The binder, an antibody Fv, covers a surface of a Thalassospira glyoxalase where two helices flank a partly hydrophobic stretch of strand. Charged loops border this patch, and the target's C-terminal tail lies to one side.

Target: MYCHDIDAMVAFYSTHFGYQAFTRDGDRIVELRRADGGLILMLHPAGKGQKAGQSLIKLVFDVEDVESTRNTLIKAGVDVGPIHQADNYQFANLKDPAKNSVSISSRAFA

Starting design: VH: EVQLVQSGAEVKKPGSSVKVSCKASGGKLRARIISWVRQAPGQGLEWMGGIKSLYGLTNYAQKFQGRVTITADESTSTAYMELSSLRSEDTAVYYCARISDLLFPGSQFLASWGQGTLVTVSS VL: NFMLTQPHSVSESPGKTVTISCTRSSGSIGSSFVYWYQQRPGSAPTTVIYRNDERPSGVPDRFSGSIDSSSNSASLTISGLKTEDEADYYCQSNEPYSRDFVFGGGTKLTVL

The predicted pose of the binder on its target:
Amino acid sequence: MYCHDIDAMVAFYSTHFGYQAFTRDGDRIVELRRADGGLILMLHPAGKGQKAGQSLIKLVFDVEDVESTRNTLIKAGVDVGPIHQADNYQFANLKDPAKNSVSISSRAFA
Amino acid sequence: EVQLVQSGAEVKKPGSSVKVSCKASGGKLRARIISWVRQAPGQGLEWMGGIKSLYGLTNYAQKFQGRVTITADESTSTAYMELSSLRSEDTAVYYCARISDLLFPGSQFLASWGQGTLVTVSS
Amino acid sequence: NFMLTQPHSVSESPGKTVTISCTRSSGSIGSSFVYWYQQRPGSAPTTVIYRNDERPSGVPDRFSGSIDSSSNSASLTISGLKTEDEADYYCQSNEPYSRDFVFGGGTKLTVL
């Protein structure tokens, strides 16, 4: 993931999505990993001409209770969109500090 | 709500193994995390490990590393805990429990529990 | 890794208030959520407090949880004590980025 403010991205994902940050000596990349496994996120400095939010990608995080998770994120100052009801699961959309699309979804539990 | 139903009590000899089952009813395992906790007679709760059925992701408490194997069968919505090289101090009630959701750091908890399975290890 | 220390037993009369402590040995008590379980004899545990101070549906409002940073501890408080509150109580927490669960040693509550 390319971003202009790596510290903001580390804070966002570590505080709200359970990631821990790892770096290597002499490396520009920050690796974000969860203790329970899953997708590794790599944060890389963006070039001057790269604009935030240009990717046609959405990161989806599995949560069993979308309403409770949304309320906790809002209380922590995150701008989260409305809850959408699918047939047997819910989801809600938000943006990370780099304007990437993110969802919390209960589909993985349906 | 997903309910957890465990297999019946077992009597085992030292050096053998036991495999306890935990069947989810009223729902599927999928991304739900099933954890295992034991309680020796008159003692406190001791966490053993857990599994996320989707993708078979496991973690084990260091005390049980190498002796415990936790598995899941998505088609039957059943998790299993197998403890090998049994000793008399392994006599306990073994519980399965569903970990509730926890995206947030340091927020995992045991939302619902099975009825427990007594495993007695005796000569 | 850290330990959670609870008193082995507490007792109090019906109608009174009891507080069960849960002291963390290393790192801040506030770095992770604390959960409380009630276990009646012969039964599986049930959650009575989650996320430090929230009650699950069906848990009476006389159960409350709190965090004290100065003593590095959590507390479960039960007011208006009833005989059906006689049970073992466990606190639980974990490290923010660890998959391990840490239980307190448990507290036997006796209602005299």

Numbering runs sequentially along each chain rather than by an antibody scheme. Binder residues are marked heavy or light, and unmarked residues belong to the target. Every structure and effect on binding here is computed, not measured.

At the start, CDR-H3 lies across H16 to G18, V63 and T72, while CDR-H1 holds the tail at A108 to A110. Heavy R32 and heavy R98 pair with E64, and the light chain reaches T72, G18 to Q20, A35 and D36.

## Mutant 1

Heavy A31->G removes a methyl group from a residue that rests against A108 and F109 and shares a backbone hydrogen bond with A108. The predicted effect on binding is unfavorable. The mutant cannot be placed reliably on the target, but lost packing and a looser backbone are plausible causes.

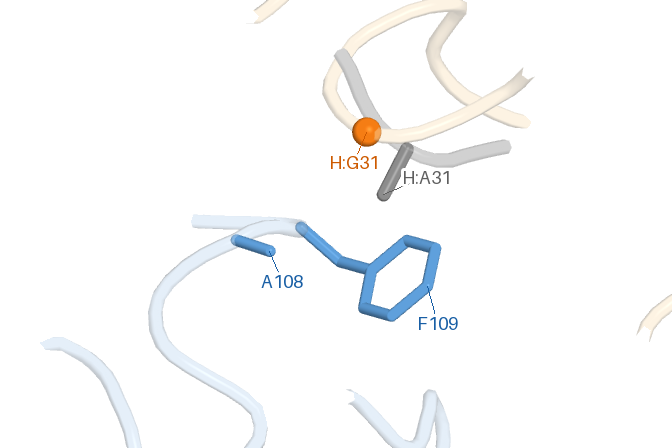
Heavy A31->G beside A108 and F109, with the old side chain in gray, the new one in orange and target residues in blue. Dashes in these pictures mark polar contacts in a single prediction; the text counts only contacts that most of the models share.

## Mutant 2

Heavy A31->G + light D100->L combines the same trimming beside the tail with replacement of a CDR-L3 acid that has no lasting target contact. With this pair, the modelled interaction is undermined relative to the start. The binding geometry is again uncertain, and the leucine evidently does not rescue the glycine.

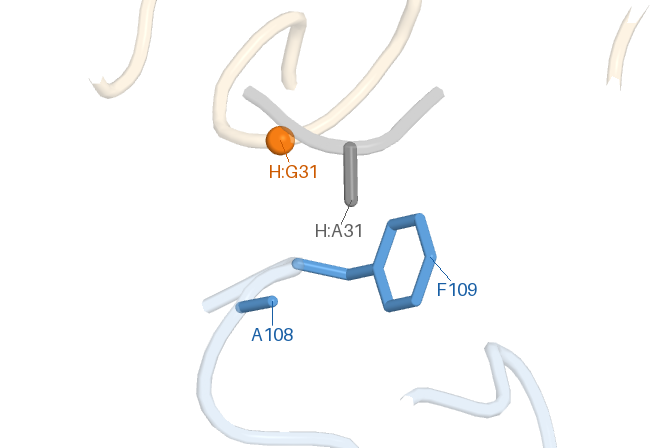
Heavy A31->G in this double mutant, with A108 and F109.

## Mutant 3

Heavy A31->I + light Y97->I enlarges the alanine against A108 and F109 and replaces a ring lying along G18, Y19 and Q20. For this binder, the pair is predicted to hinder binding. No dependable arrangement emerges. A branched side chain might crowd the tail, or the flat tyrosine might be missed, but the two cannot be separated.

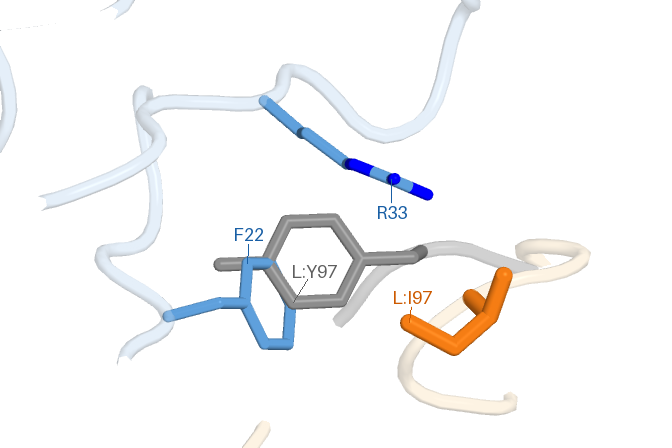
Light Y97->I with F22 and R33, the old binder superimposed on the new pose.

## Mutant 4

Light R51->T shortens a CDR-L2 side chain that hydrogen-bonds to T72. Its computed effect on binding comes out unfavorable. The new contacts are unresolved, though threonine is probably too short to reach the helix as arginine does.

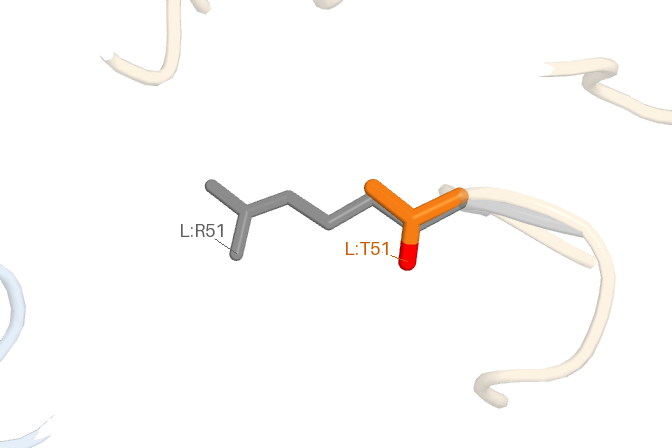
Light R51->T, with the old binder superimposed on the new pose.

## Mutant 5

Heavy R32->N + heavy P105->T alters two loops. The arginine forms a salt bridge with E64, leans on F109 and hydrogen-bonds to its backbone, while the proline sits against G18. The prediction for binding is unfavorable, with no trustworthy docking. Neutral asparagine cannot keep the salt bridge, although losing the proline may matter too.

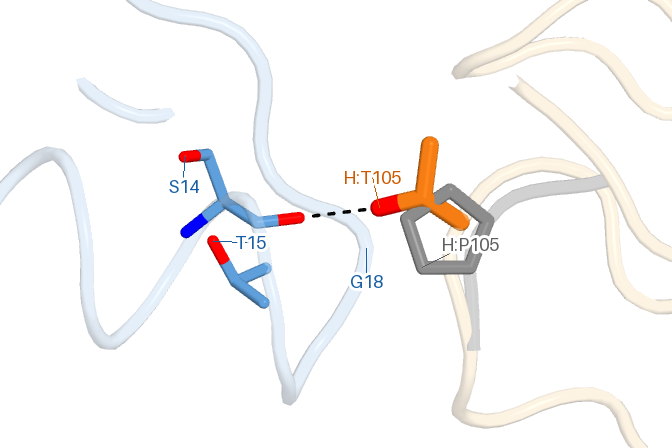
Heavy P105->T with S14, T15 and G18.

## Mutant 6

Heavy A31->G + heavy P105->L changes the alanine at the tail and the proline over G18. These mutations weaken the predicted interaction and leave the binder's placement unclear. The glycine is unfavorable by itself, so this says little about the leucine.

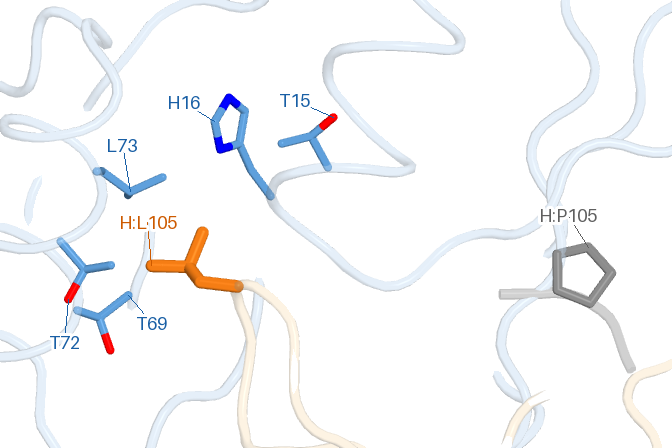
Heavy P105->L with T15, H16, T69, T72 and L73, the old binder overlaid on the new pose.

## Mutant 7

Heavy S100->P + light F33->L replaces two residues that make no consistent contact with the target. Together they are expected to hinder binding, so the start remains the best design so far. There is no reliable complex to explain this, though proline could distort CDR-H3.

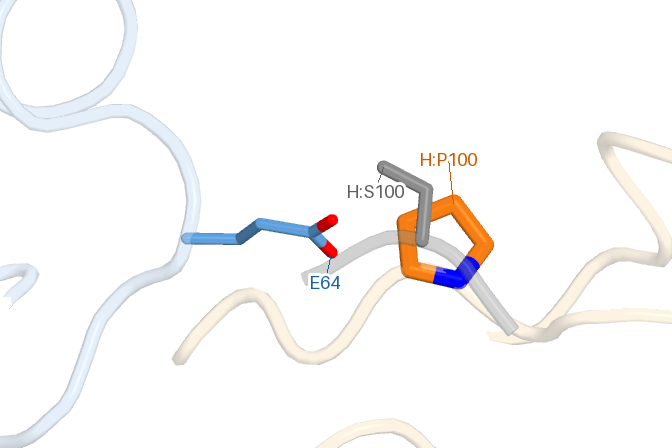
Heavy S100->P with E64.

## Mutant 8

Heavy S100->L + heavy L110->V changes two CDR-H3 residues, neither steadily touching the target. The computed effect on binding is favorable, and both mutations are carried forward.

Heavy L100 now lies against E64, while heavy V110 still has no stable partner. Heavy R32 also settles against E64 and light E54 gains a salt bridge to K75, though light R99 leaves A35. The leucine probably fills space that serine left open, but an indirect contribution from the valine is possible.

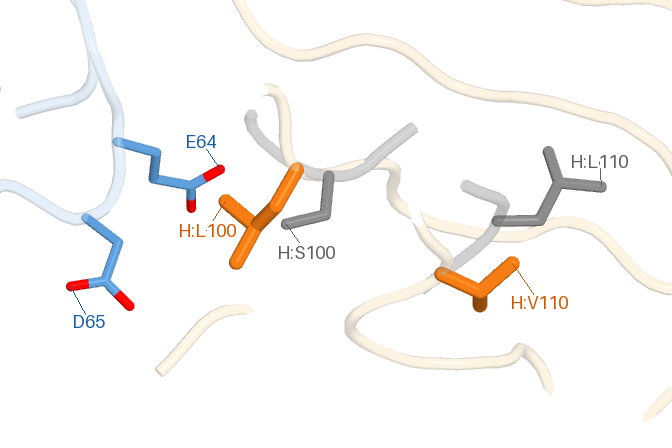
Heavy S100->L + heavy L110->V with E64 and D65.

## Mutant 9

Heavy F104->M exchanges a ring that contacts H16, T72 and L73 for a flexible, unbranched side chain. The prediction for binding is strongly favorable, and this becomes the best design so far.

Heavy M104 keeps the T72 contact and makes a backbone-to-backbone hydrogen bond with H16. Heavy L102 now meets S68, and light R51 rests on T72, albeit near the similarly charged K75. Methionine seems to fit between the helices better than the rigid ring, staying hydrophobic while letting the loop seat more closely.

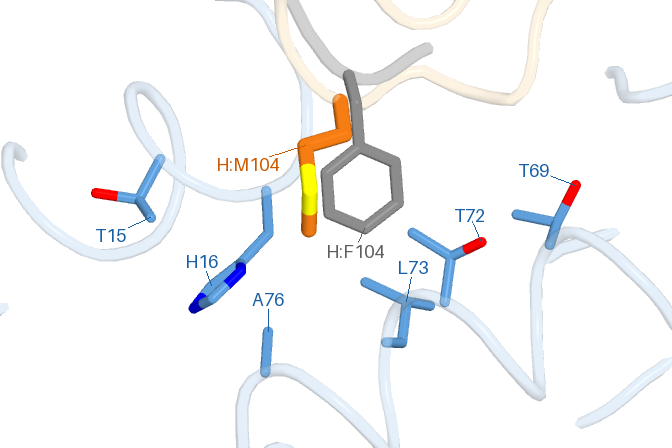
Heavy F104->M among T15, H16, T69, T72, L73 and A76.

## Mutant 10

Heavy L57->R puts a positive charge on a CDR-H2 residue that only grazes D36. The modelled interaction is essentially undisturbed, and the mutation is not kept.

The arginine lies against D36 without forming a salt bridge. Heavy K52 also meets D36 and heavy Y55 reaches G37 and G38, but heavy R32 loses its hydrogen bond to F109. The gains and the loss may simply cancel.

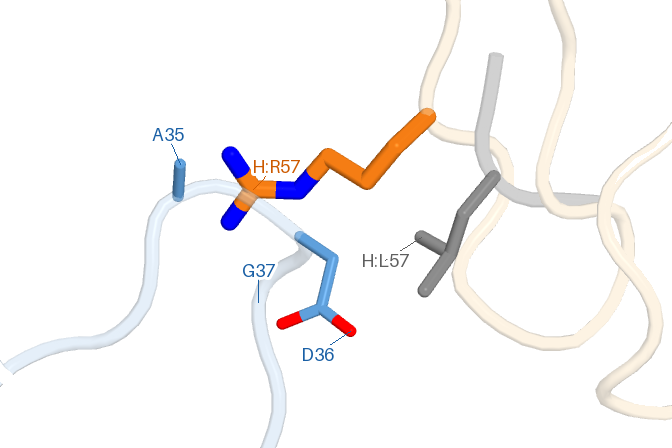
Heavy L57->R with A35, D36 and G37.

## Mutant 11

Heavy L103->D + light R51->G replaces a leucine nestled among F17, F61, V63 and T69, whose backbone bonds to G18 and R34, and removes the arginine side chain on T72. The pair is predicted to hinder binding severely. No convincing complex results. Burying a carboxylate among hydrophobic residues is probably costly, and losing the T72 hydrogen bond may add to that.

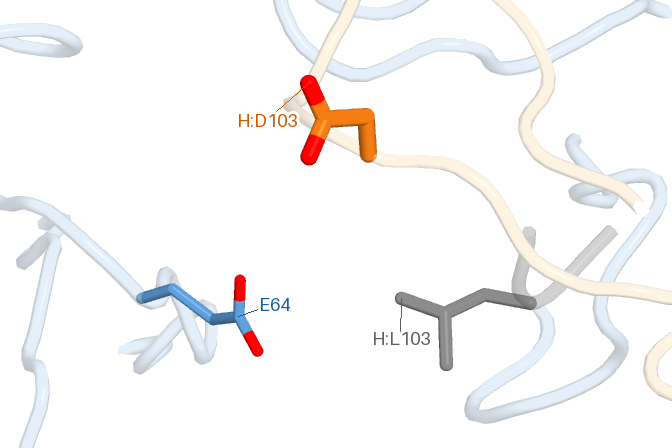
Heavy L103->D with E64, the old binder overlaid on the new pose.

## Mutant 12

Heavy R30->L replaces an arginine that runs along A108, F109 and A110 and hydrogen-bonds to the A110 backbone. Its computed effect on binding is unfavorable. The leucine only brushes A108, and heavy R32 loses its bond to F109. New CDR-H2 contacts with D36 and G38 do not compensate, suggesting that the tail needs a long hydrogen-bond donor here.

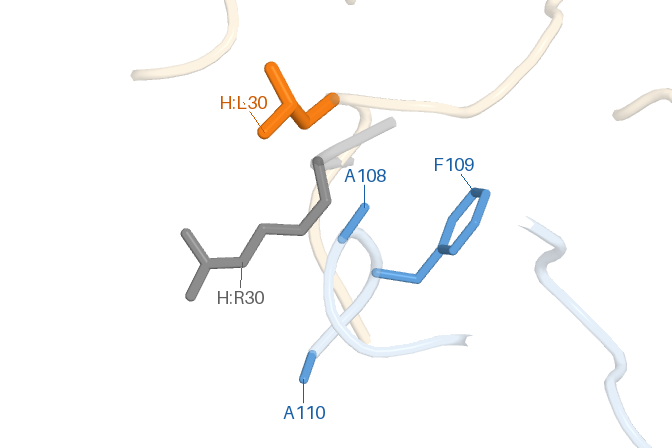
Heavy R30->L with A108, F109 and A110.

## Mutant 13

Heavy L100->I + light R51->K makes conservative changes to the leucine against E64 and to the arginine that bonds to T72 near K75. The predicted effect on binding is favorable, and both join the best design so far.

Heavy I100 contacts D65 instead, and light K51 keeps the T72 hydrogen bond without the close approach to K75. Heavy M104 gains packing with H16, as does light F33 with T72. Against that, light Y97 loses a hydrogen bond to the S14 backbone and light R99 nears the positive R34. Reduced repulsion at K75 and snugger packing are both plausible, and neither mutation can be credited alone.

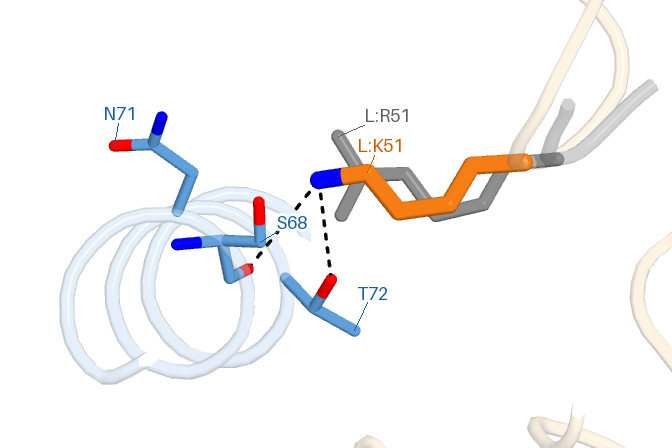
Light R51->K with S68, N71 and T72.

## Mutant 14

Heavy I100->H + heavy L103->E puts polar groups in place of the isoleucine on D65 and the leucine in the hydrophobic patch. With these changes, the modelled interaction is greatly undermined.

The histidine hydrogen-bonds to E64, and the glutamate forms a salt bridge with R34 but retains only V63 of the leucine's packing partners. Heavy D101 loses its own bridge to R34, and heavy L102 leaves S68. The new polar bonds, including some from heavy R30 to the tail, apparently cannot repay the lost hydrophobic burial and backbone bonds.

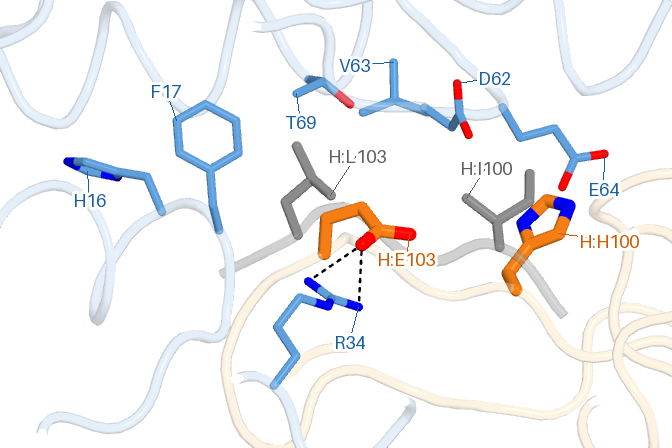
Heavy I100->H + heavy L103->E with H16, F17, R34, D62, V63, E64 and T69.

## Mutant 15

Heavy L102->D + light Y50->Q changes a leucine resting on S68 and a framework tyrosine that just skims it. For this binder, the pair is expected to hinder binding markedly.

The aspartate hydrogen-bonds to T69 and light K51 gains a bond to S68, while the glutamine finds no steady partner. The likely costs are lost nonpolar cover on the helix and an acid brought near D65, though each mutation's share is unknown.

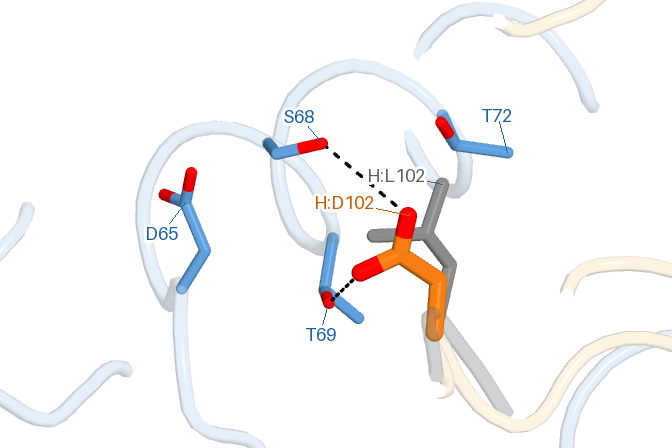
Heavy L102->D with D65, S68, T69 and T72.

## Mutant 16

Heavy P105->Q replaces the proline lying against G18. The computed effect on binding is strongly unfavorable.

The glutamine makes no persistent contact. Although light Y97 picks up F22, heavy L103 loses its backbone bond to R34, heavy L102 leaves S68 and heavy R32 loses packing against E64. Such scattered losses suggest that proline holds CDR-H3 in shape as well as covering G18.

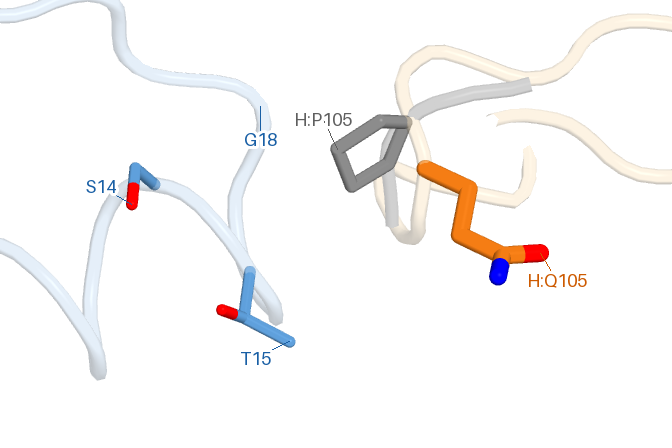
Heavy P105->Q with S14, T15 and G18.

## What this surface asks for

The best design overall is mutant 13, predicted to bind far better than the start. It carries heavy S100->I + heavy F104->M + heavy L110->V + light R51->K.

Final design: VH: EVQLVQSGAEVKKPGSSVKVSCKASGGKLRARIISWVRQAPGQGLEWMGGIKSLYGLTNYAQKFQGRVTITADESTSTAYMELSSLRSEDTAVYYCARIIDLLMPGSQFVASWGQGTLVTVSS VL: NFMLTQPHSVSESPGKTVTISCTRSSGSIGSSFVYWYQQRPGSAPTTVIYKNDERPSGVPDRFSGSIDSSSNSASLTISGLKTEDEADYYCQSNEPYSRDFVFGGGTKLTVL

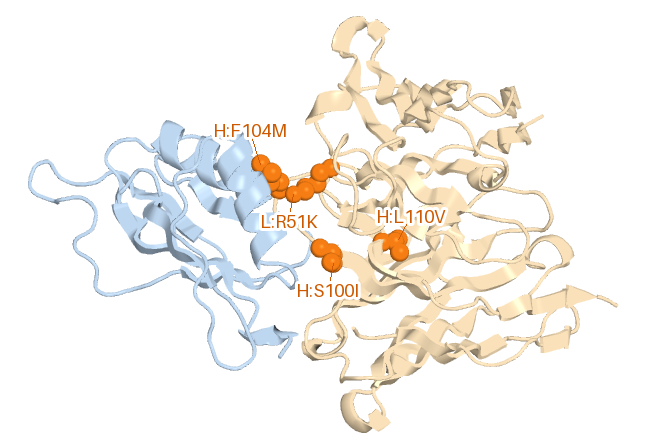
The final complex, with the target in pale blue, the binder in pale orange and side chains that differ from the start as orange spheres.

The predictions favor a hydrophobic CDR-H3 whose backbone can bond to the target: heavy L103 against F17, F61 and V63, heavy L102 over S68 and heavy P105 on G18. Flexible methionine in place of phenylalanine at heavy 104 is the clearest single gain. An aliphatic residue at heavy 100 also looks useful, though it appears only in paired mutations.

Around that center, they favor long, basic side chains, with heavy R30 along the tail, heavy R32 and heavy R98 at E64, and lysine or arginine at light 51 reaching T72. Alanine suits heavy 31. They disfavor glycine there, shorter residues at heavy 30 or light 51, loss of the proline, and variants with acids at heavy 102 or 103, even when those acids find new polar partners.